# Nanobody edits against an Actinomycetota glyoxalase

A methionine on one helix of the target, a glyoxalase from an Actinomycetota bacterium, is ringed by side chains of the starting nanobody. Beside that helix lie a short loop and strands bearing polar residues.

Target sequence: MPKSVHHVNLSVPEDGARAEGDWLIAMLGYVEVEGGPDIQAMLEPMGRRVWWFEADDGSQVHLSPNPDHLVVSAAHTAIRLDDDLDPCIGRLEAGGFETRTLAFDGERHVFVTDPAGNLWELVGP

Starting nanobody: QVQLQESGGGLVQAGGSLRLSCAASGRTSNILVMAWFRQTPGKEREFVAAIKLEDGIILYADSVKGRLTISRGNAKNTVSLQMNVLKPDDTAVYYCAALSSSLGDLQLYWGQGTQVTVSS

Structure prediction before any mutation:
């Protein structure tokens, strides 16, 4: 029996991880985190870092910089933002990110495109 | 999807030497770094050494101070750990690790471990 999502891995352009990470923090409320000691020791010879962002429930978004970054239009990430949904919409719109809302089954489903072109769905009452 | 097989462990007297080897198999094309860790019972696993396969850049834990030497083997995706002037404190299970990357996430693989026992 699965328990929960551990993480989602998202593609970003080769130099797009900082902008995407800043968006995750500022708009969606993620917290940037470091890798654990094992992964950090393995990355050190490469001079590389992780791009990991954590939600309240401990689930994470991991960013993969990719020179061949392509957006899959039929795929998206959905997150729950109960009380935070309206403040989040406000931040997104103030930042110039257009939202579209569908309402059904007692919930709102808010769609927005992030700086890398990936689609997000924000769910709440 | 990456399997790691360690070899070369065993029993040795203090002051002796051992050479550990690790060979990767399976989906090995995206392995970037191979490394050695060790663990004694009741303690957390300890980093020993890592090597970047492409160009040989190496990192050592401070605790090994040049007595242990990591190198790439002649065979593809193989690493060795040369262990010299062994002490009883070097007694541990030694694990090979590999860091792989693809268009997805970073993946860290572990071998089963090989026992090194240093007697006085």
């Amino acid at each position: 029996m699965p328990k929960s999502v551990h993480h989602v891995n998202l593609s970003v352009p080769e130099d797009g991880a900082r902008a995407e990470g800043d968006w995750l923090i500022a708009m969606l409320g993620y917290v940037e985190v470091e890798g654990g000691p094992d992964i950090q020791a393995m990355l050190e010879p490469m001079g590389r870092r992780v791009w990991w962002f954590e939600a309240d429930d401990g689930s994470q978004v991991h960013l993969s910089p990719n020179p061949d970054h392509l957006v899959v239009s039929a795929a998206h990430t959905a997150i729950r933002l109960d009380d935070d949904l309206d403040p989040c919409i406000g931040r997104l719109e103030a930042g110039g990110f257009e939202t579209r809302t569908l309402a059904f089954d007692g919930e709102r489903h808010v769609f927005v495109t992030d700086p890398a072109g990936n689609l997000w769905e924000l769910v709440g009452p | 999807q990456v399997q790691l097989q360690e070899s070369g462990g065993g029993l040795v007297q203090a002051g002796g030497s051992l050479r550990l080897s690790c060979a990767a198999s399976g989906r090995t094309s995206n392995i970037l770094v191979m490394a050695w860790f060790r663990q004694t019972p009741g303690k957390e696993r300890e980093f020993v050494a890592a090597i970047k396969l492409e160009d040989g850049i190496i990192l050592y834990a401070d605790s090994v101070k040049g007595r242990l030497t990591i190198s790439r083997g002649n065979a593809k995706n193989t690493v060795s750990l040369q262990m010299n002037v062994l002490k009883p404190d070097d007694t541990a299970v030694y694990y090979c690790a590999a860091l792989s990357s693809s268009l997805g996430d970073l993946q860290l693989y572990w071998g089963q471990g090989t026992q090194v026992t240093v007697s006085s």

All structures and binding effects here are computed estimates, and none has been tested experimentally. Numbering runs sequentially along each chain, without an antibody scheme.

The methionine is target Met42, on the helix spanning Asp38 to Met46. The binder meets this helix with its framework and all three CDR loops, while CDR3 also reaches target His7, Asn9 and Ser64. Every edit is made in the binder, on the running best, which begins as the starting nanobody.

## Trial 1

What does Lys52Gly/Leu106Asp do? The pair is predicted to impair binding severely, and the complex cannot be modeled reliably. Binder Lys52, in CDR2, lay against target Pro45 and Met46, and Leu106, in CDR3, against Leu43. Glycine removes a side chain and aspartate brings charge to a greasy patch, so either could be responsible.

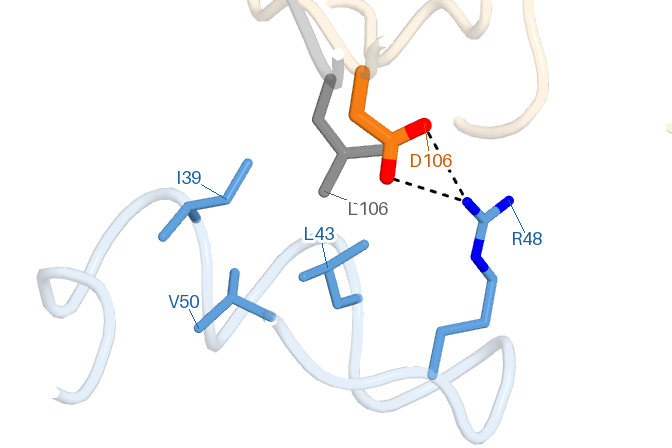
Binder Leu106Asp is shown with target Ile39, Leu43, Arg48 and Val50, with the old side chain gray, the new one orange and target residues blue. In every panel, a dashed line is a polar contact in that particular model; the text goes by what most predictions agree on, which may be fewer bonds.

## Trial 2

How does Ala35Ile/Leu99Met fare? Predicted binding is greatly impaired, with no trustworthy arrangement of the two proteins. Binder Ala35, in CDR1, and Leu99, in CDR3, both touched target Met42, and Leu99 also met Leu43. The replacements remain hydrophobic, which suggests a problem of shape, perhaps crowding around Met42.

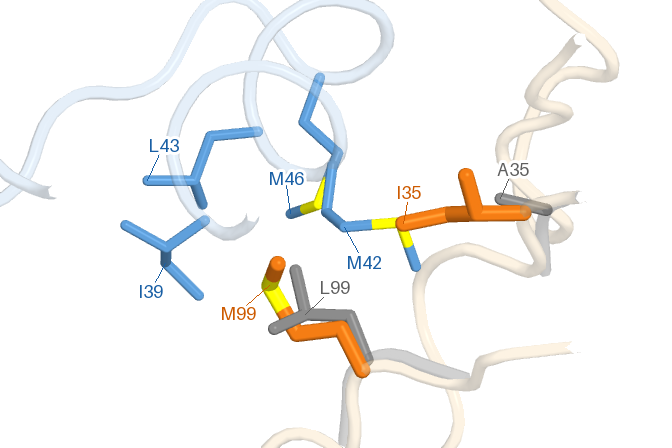
Binder Leu99Met and Ala35Ile, laid onto the earlier design's pose, appear with target Ile39, Met42, Leu43 and Met46.

## Trial 3

What follows from Ala35Met/Ile57Ala/Gly104Thr? This set is predicted to impair binding heavily, and the binder's placement becomes uncertain. It shortens the CDR2 side chain resting on target Pro45 and replaces the CDR3 glycine whose backbone hydrogen-bonded to Ser64. It also enlarges position 35 again, hinting at little room beside Met42, though no edit is isolated.

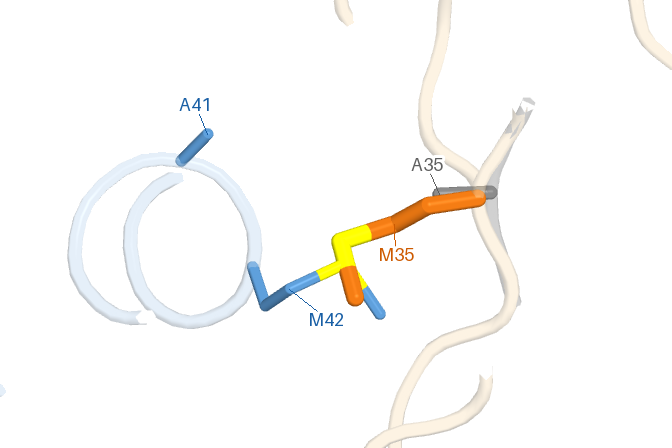
Binder Ala35Met, laid onto the earlier design's pose, appears with target Ala41 and Met42.

## Trial 4

How does Leu32Phe/Ile57Lys/Leu99Ile compare with the running best? It is predicted to impair binding. In CDR1, Phe32 keeps target Met46 and adds Leu43, while Ile99 retains Met42 and Leu43. Lys57, however, only grazes Pro45 and Met46, and binder Lys52 loses Pro45, although Leu59 gains it. Poorer cover of the proline's nonpolar ring is a plausible cause.

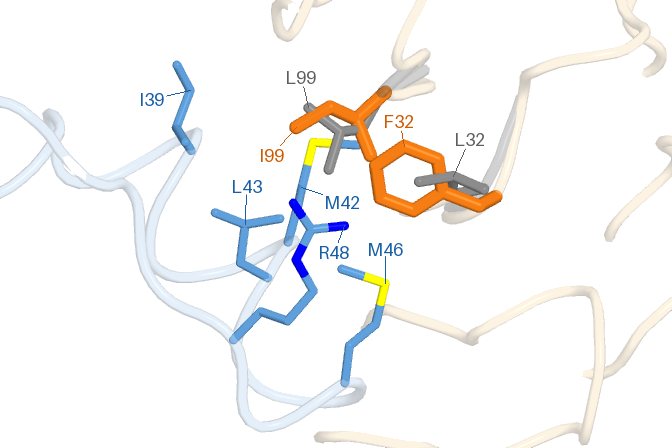
Binder Leu99Ile and Leu32Phe are shown with target Ile39, Met42, Leu43, Met46 and Arg48.

## Trial 5

What is the effect of Leu106Tyr? It is predicted to improve binding, and this variant becomes the running best. Leucine met only target Leu43, whereas tyrosine lies against Leu43 and Met46 and hydrogen-bonds to Arg48 in the adjoining loop. A ring with a polar tip seems well suited to this border between hydrophobic and charged surface.

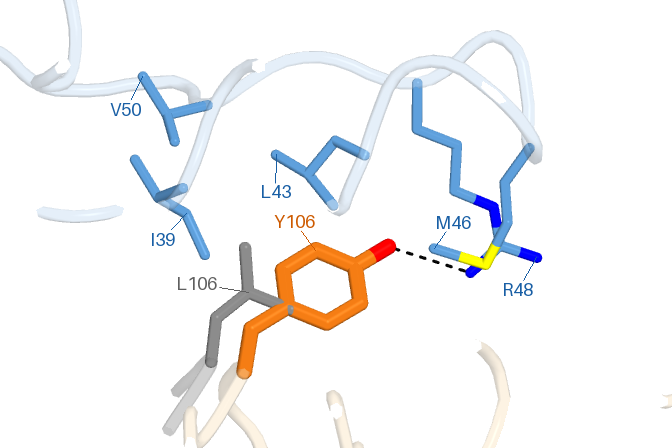
Binder Leu106Tyr is shown with target Ile39, Leu43, Met46, Arg48 and Val50.

## Trial 6

What happens with Gly56Ser/Ser101Tyr/Asp105Glu? Predicted binding improves, and all three edits are carried forward. In the preceding design, Asp105 of CDR3 simply rested against target Asn9. Glutamate, longer by one carbon, hydrogen-bonds to His7, Asn9 and His62.

That reach is the likeliest explanation, though the edits are not separated. Ser56 in CDR2, like the glycine, makes no lasting contact, and Tyr101 in CDR3 now brushes target Ser64. Elsewhere, binder Leu59 gains Pro45 and Leu99 gains Ile39.

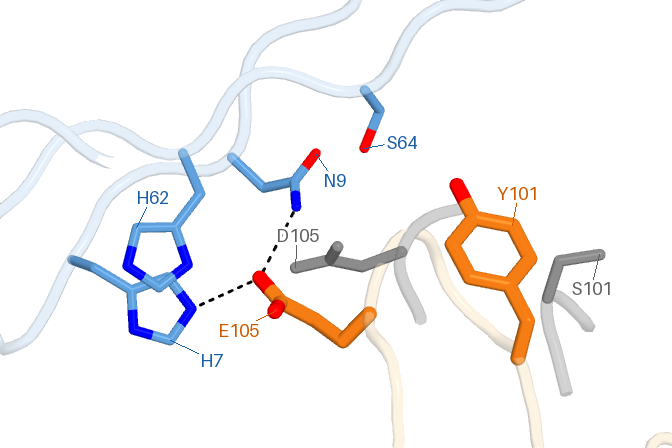
Binder Asp105Glu and Ser101Tyr are shown with target His7, Asn9, His62 and Ser64.

## Trial 7

Where does Ala98Thr/Tyr106Met lead? The pair is predicted to impair binding sharply. CDR3 position 98 skims target Met42 with either residue. Met106 only brushes Leu43, Met46 and Arg48, giving up tyrosine's close fit and hydrogen bond, and binder Leu99 loses Ile39. This agrees with the value of Tyr106, although threonine may contribute to the loss.

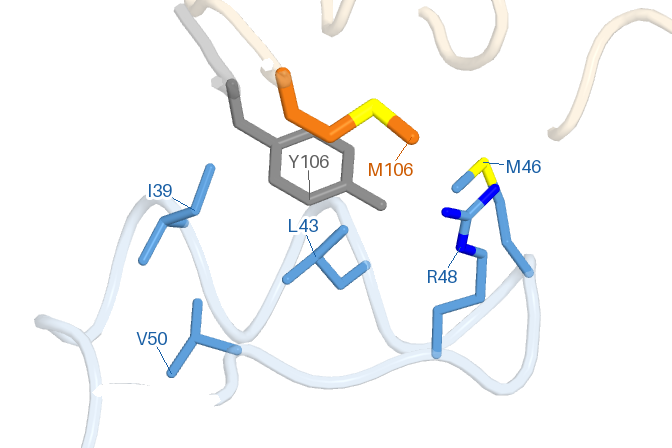
Binder Tyr106Met is shown with target Ile39, Leu43, Met46, Arg48 and Val50.

## Trial 8

What does Gly104Glu/Glu105Ser/Leu108Met change? A large impairment of binding is predicted. Glu104 keeps the backbone hydrogen bonds to target Asn9 and Ser64 and adds a bond to Asn66. Met108, in CDR3, adds Ile39 to its contacts with Asp38 and Met42, while binder Leu99 loses Ile39. Ser105 loses steady contact altogether, suggesting that a glutamate next door cannot replace the bonds to His7, Asn9 and His62.

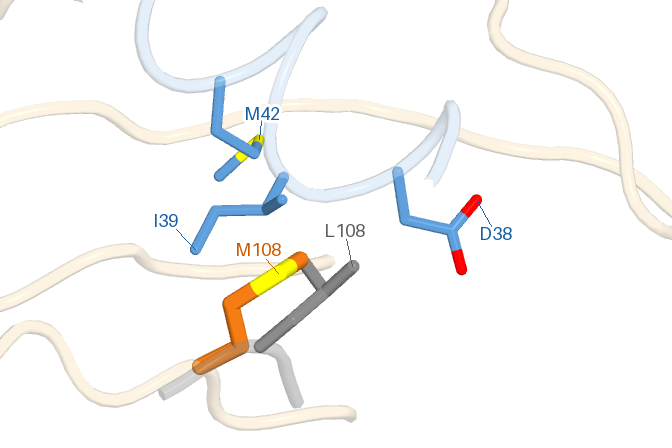
Binder Leu108Met is shown with target Asp38, Ile39 and Met42.

## Trial 9

How does Leu59Val/Tyr101Trp/Glu105Thr perform? Modeled binding is impaired. Val59, in CDR2, still meets target Glu44 and Pro45, binder Ala50 gains Pro45, and Trp101 settles against Ser64 and Asn66. But Thr105 merely grazes Asn9 and Ser64, while binder Leu99 loses Ile39 and Leu108 loses Asp38. The missing glutamate hydrogen bonds probably outweigh the added packing.

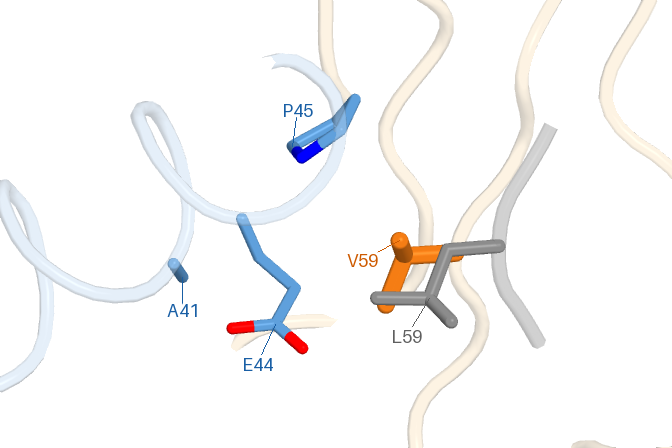
Binder Leu59Val is shown with target Ala41, Glu44 and Pro45.

## Trial 10

What comes of Ile57Leu/Leu99Ile? The pair is predicted to improve binding and joins the running best. Leu57 still rests on target Pro45, and Ile99 keeps Met42 and Leu43 but loses Ile39. These contacts do not explain the gain, which may reflect a finer fit from shifted branching. Leu99Ile also appeared in trial 4 with the opposite outcome, so it cannot be credited alone.

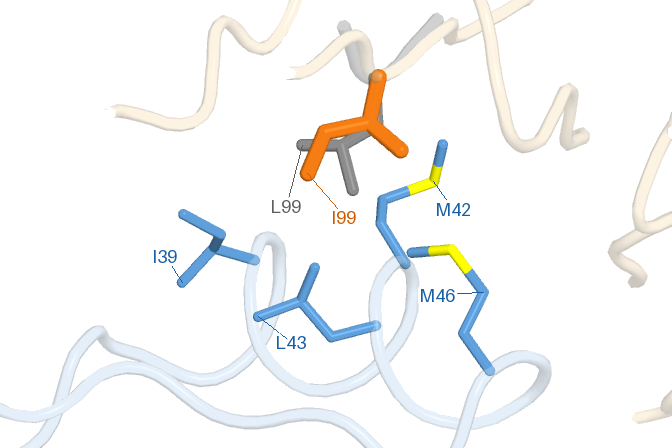
Binder Leu99Ile is shown with target Ile39, Met42, Leu43 and Met46.

## Trial 11

What is the result of Ile31Leu/Leu32Ile/Tyr101Leu? The combination is predicted to impair binding greatly. CDR1 position 31 still makes no regular contact, Ile32 keeps target Met46, and position 101 trades light touches on Ser64 and Pro65 for one on Arg48. The likelier damage is indirect: binder Tyr106 gains Val50 but loses its hydrogen bond to Arg48, Lys52 loses Pro45, and Leu108 loses Asp38.

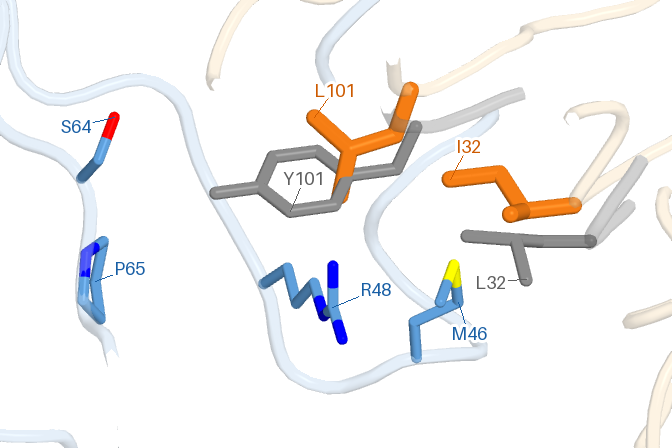
Binder Leu32Ile and Tyr101Leu are shown with target Met46, Arg48, Ser64 and Pro65.

## Trial 12

How does Leu57Phe/Tyr101Val/Leu108Tyr turn out? Predicted binding is severely impaired, and no dependable complex emerges. Aromatic rings replace the leucines that fitted against target Pro45 and against Asp38 and Met42, while valine replaces the tyrosine near Ser64 and Pro65. Crowding along the helix is possible, but the cause remains unresolved.

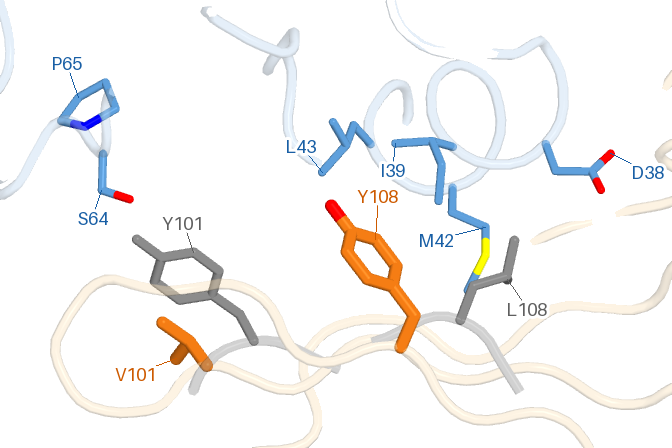
Binder Leu108Tyr and Tyr101Val are shown with target Asp38, Ile39, Met42, Leu43, Ser64 and Pro65.

## Trial 13

What does Tyr101Pro do on its own? It is predicted to impair binding. Tyrosine touched target Ser64 and Pro65 only lightly, and proline makes no sustained contact. That light touch may matter, or proline's constrained backbone may distort CDR3, which carries Glu105 and Tyr106.

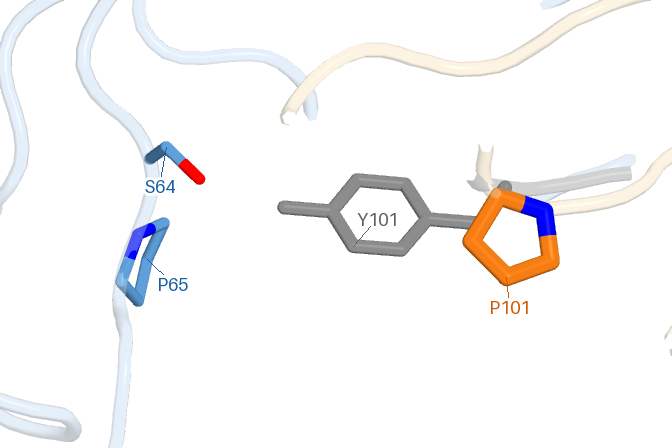
Binder Tyr101Pro is shown with target Ser64 and Pro65.

## Trial 14

What happens under Ala97Leu/Glu105Asp? The models predict impaired binding. Binder Ala97, in CDR3, sat against target Met42, yet the larger leucine only skims Ile39 and Met42. Asp105 keeps a hydrogen bond to His62 and adds one to target Trp52, but loses His7 and Asn9.

Binder Arg45 also loses its salt bridge to Asp38, and Lys52 loses Pro45. Binder Phe47 moves from Ala41 to Asp38 and Met42, while Leu32 gains Arg48. Such widespread changes suggest that the binder has shifted, and either edit could be the cause.

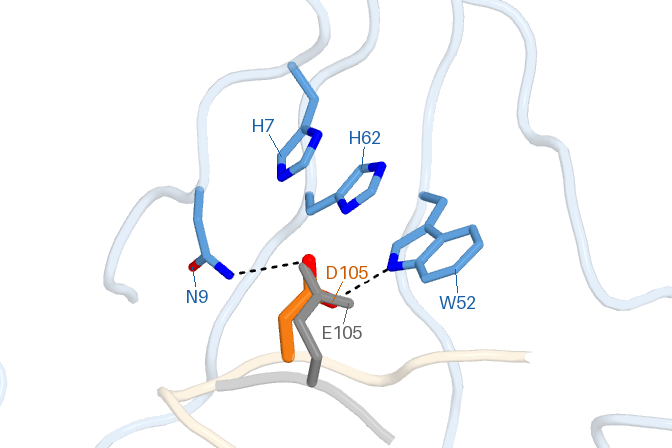
Binder Glu105Asp is shown with target His7, Asn9, Trp52 and His62.

## Trial 15

What is the effect of Leu32Val/Val33Tyr? These CDR1 edits are predicted to impair binding strongly. Val32 no longer reaches target Met46. Val33 nestled among Met42, Pro45 and Met46, but tyrosine keeps only Met46. Framework Phe37 and Phe47 lose Asp38 and Ala41 respectively, and binder Lys52 loses Pro45. New contacts form elsewhere on the helix, consistent with a bulky ring forcing a poorer seating.

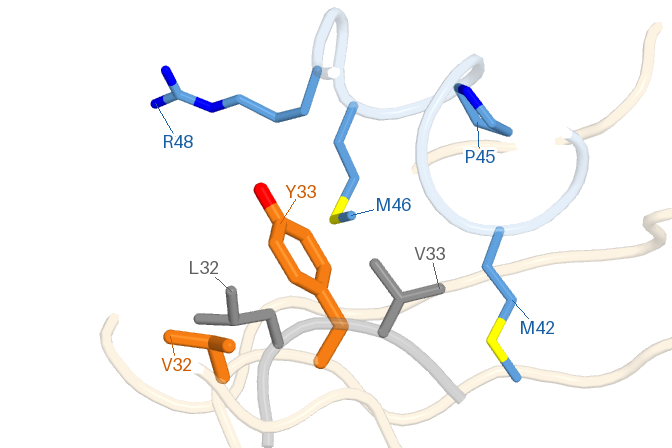
Binder Val33Tyr and Leu32Val are shown with target Met42, Pro45, Met46 and Arg48.

## Trial 16

How does Ile99Ser fare? This single edit is predicted to impair binding greatly. Serine keeps target Met42 but loses Leu43, although binder Leu108 gains Ile39. A small polar side chain probably leaves this hydrophobic stretch poorly covered.

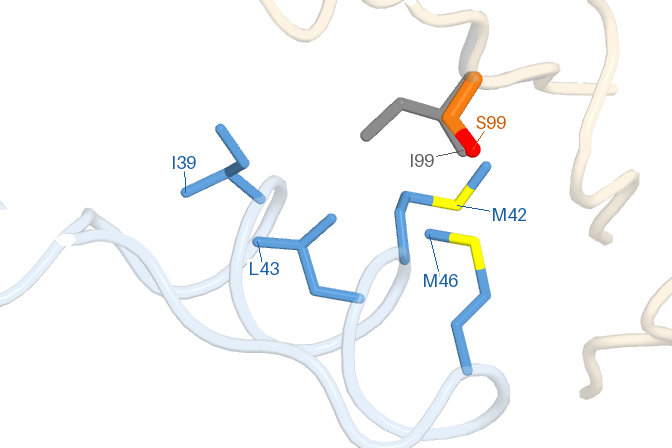
Binder Ile99Ser is shown with target Ile39, Met42, Leu43 and Met46.

## What this target wants from a binder

The best design overall comes from trial 10 and carries Gly56Ser/Ile57Leu/Leu99Ile/Ser101Tyr/Asp105Glu/Leu106Tyr. Its interface is modeled with confidence, and it is predicted to bind far better than the starting nanobody.

Final sequence: QVQLQESGGGLVQAGGSLRLSCAASGRTSNILVMAWFRQTPGKEREFVAAIKLEDSLILYADSVKGRLTISRGNAKNTVSLQMNVLKPDDTAVYYCAAISYSLGEYQLYWGQGTQVTVSS

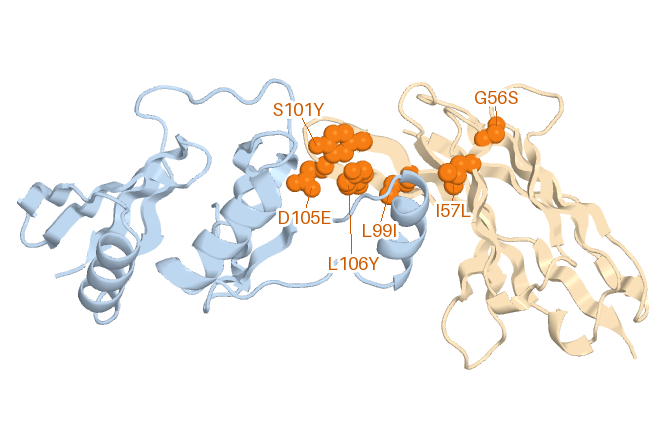
The whole final complex shows the target in pale blue and the binder in pale orange, with side chains that differ from the start as orange spheres.

The predictions favor a snug hydrophobic cradle for target Met42: small residues at binder positions 33, 35 and 97, a branched aliphatic at 99 that also covers Leu43, and leucine at 108. Framework Phe37, Phe47 and Trp110 line the same helix, and Arg45 pairs with target Asp38. Binder Leu32, Lys52, Leu57 and Leu59 cover the helix's other end, from Glu44 to Met46.

At the polar margins, the predictions favor tyrosine at binder position 106, spanning target Leu43 and Arg48, and glutamate at 105, long enough to bond with His7, Asn9 and His62. The backbone of binder Gly104 bonds to Asn9 and Ser64, and tyrosine is preferred to proline at 101.

The models argue against a small polar residue at 99, shorter side chains at 105, loss of the tyrosine at 106 and added bulk around target Met42. Only the first of these rests on an isolated edit, so the others are more tentative.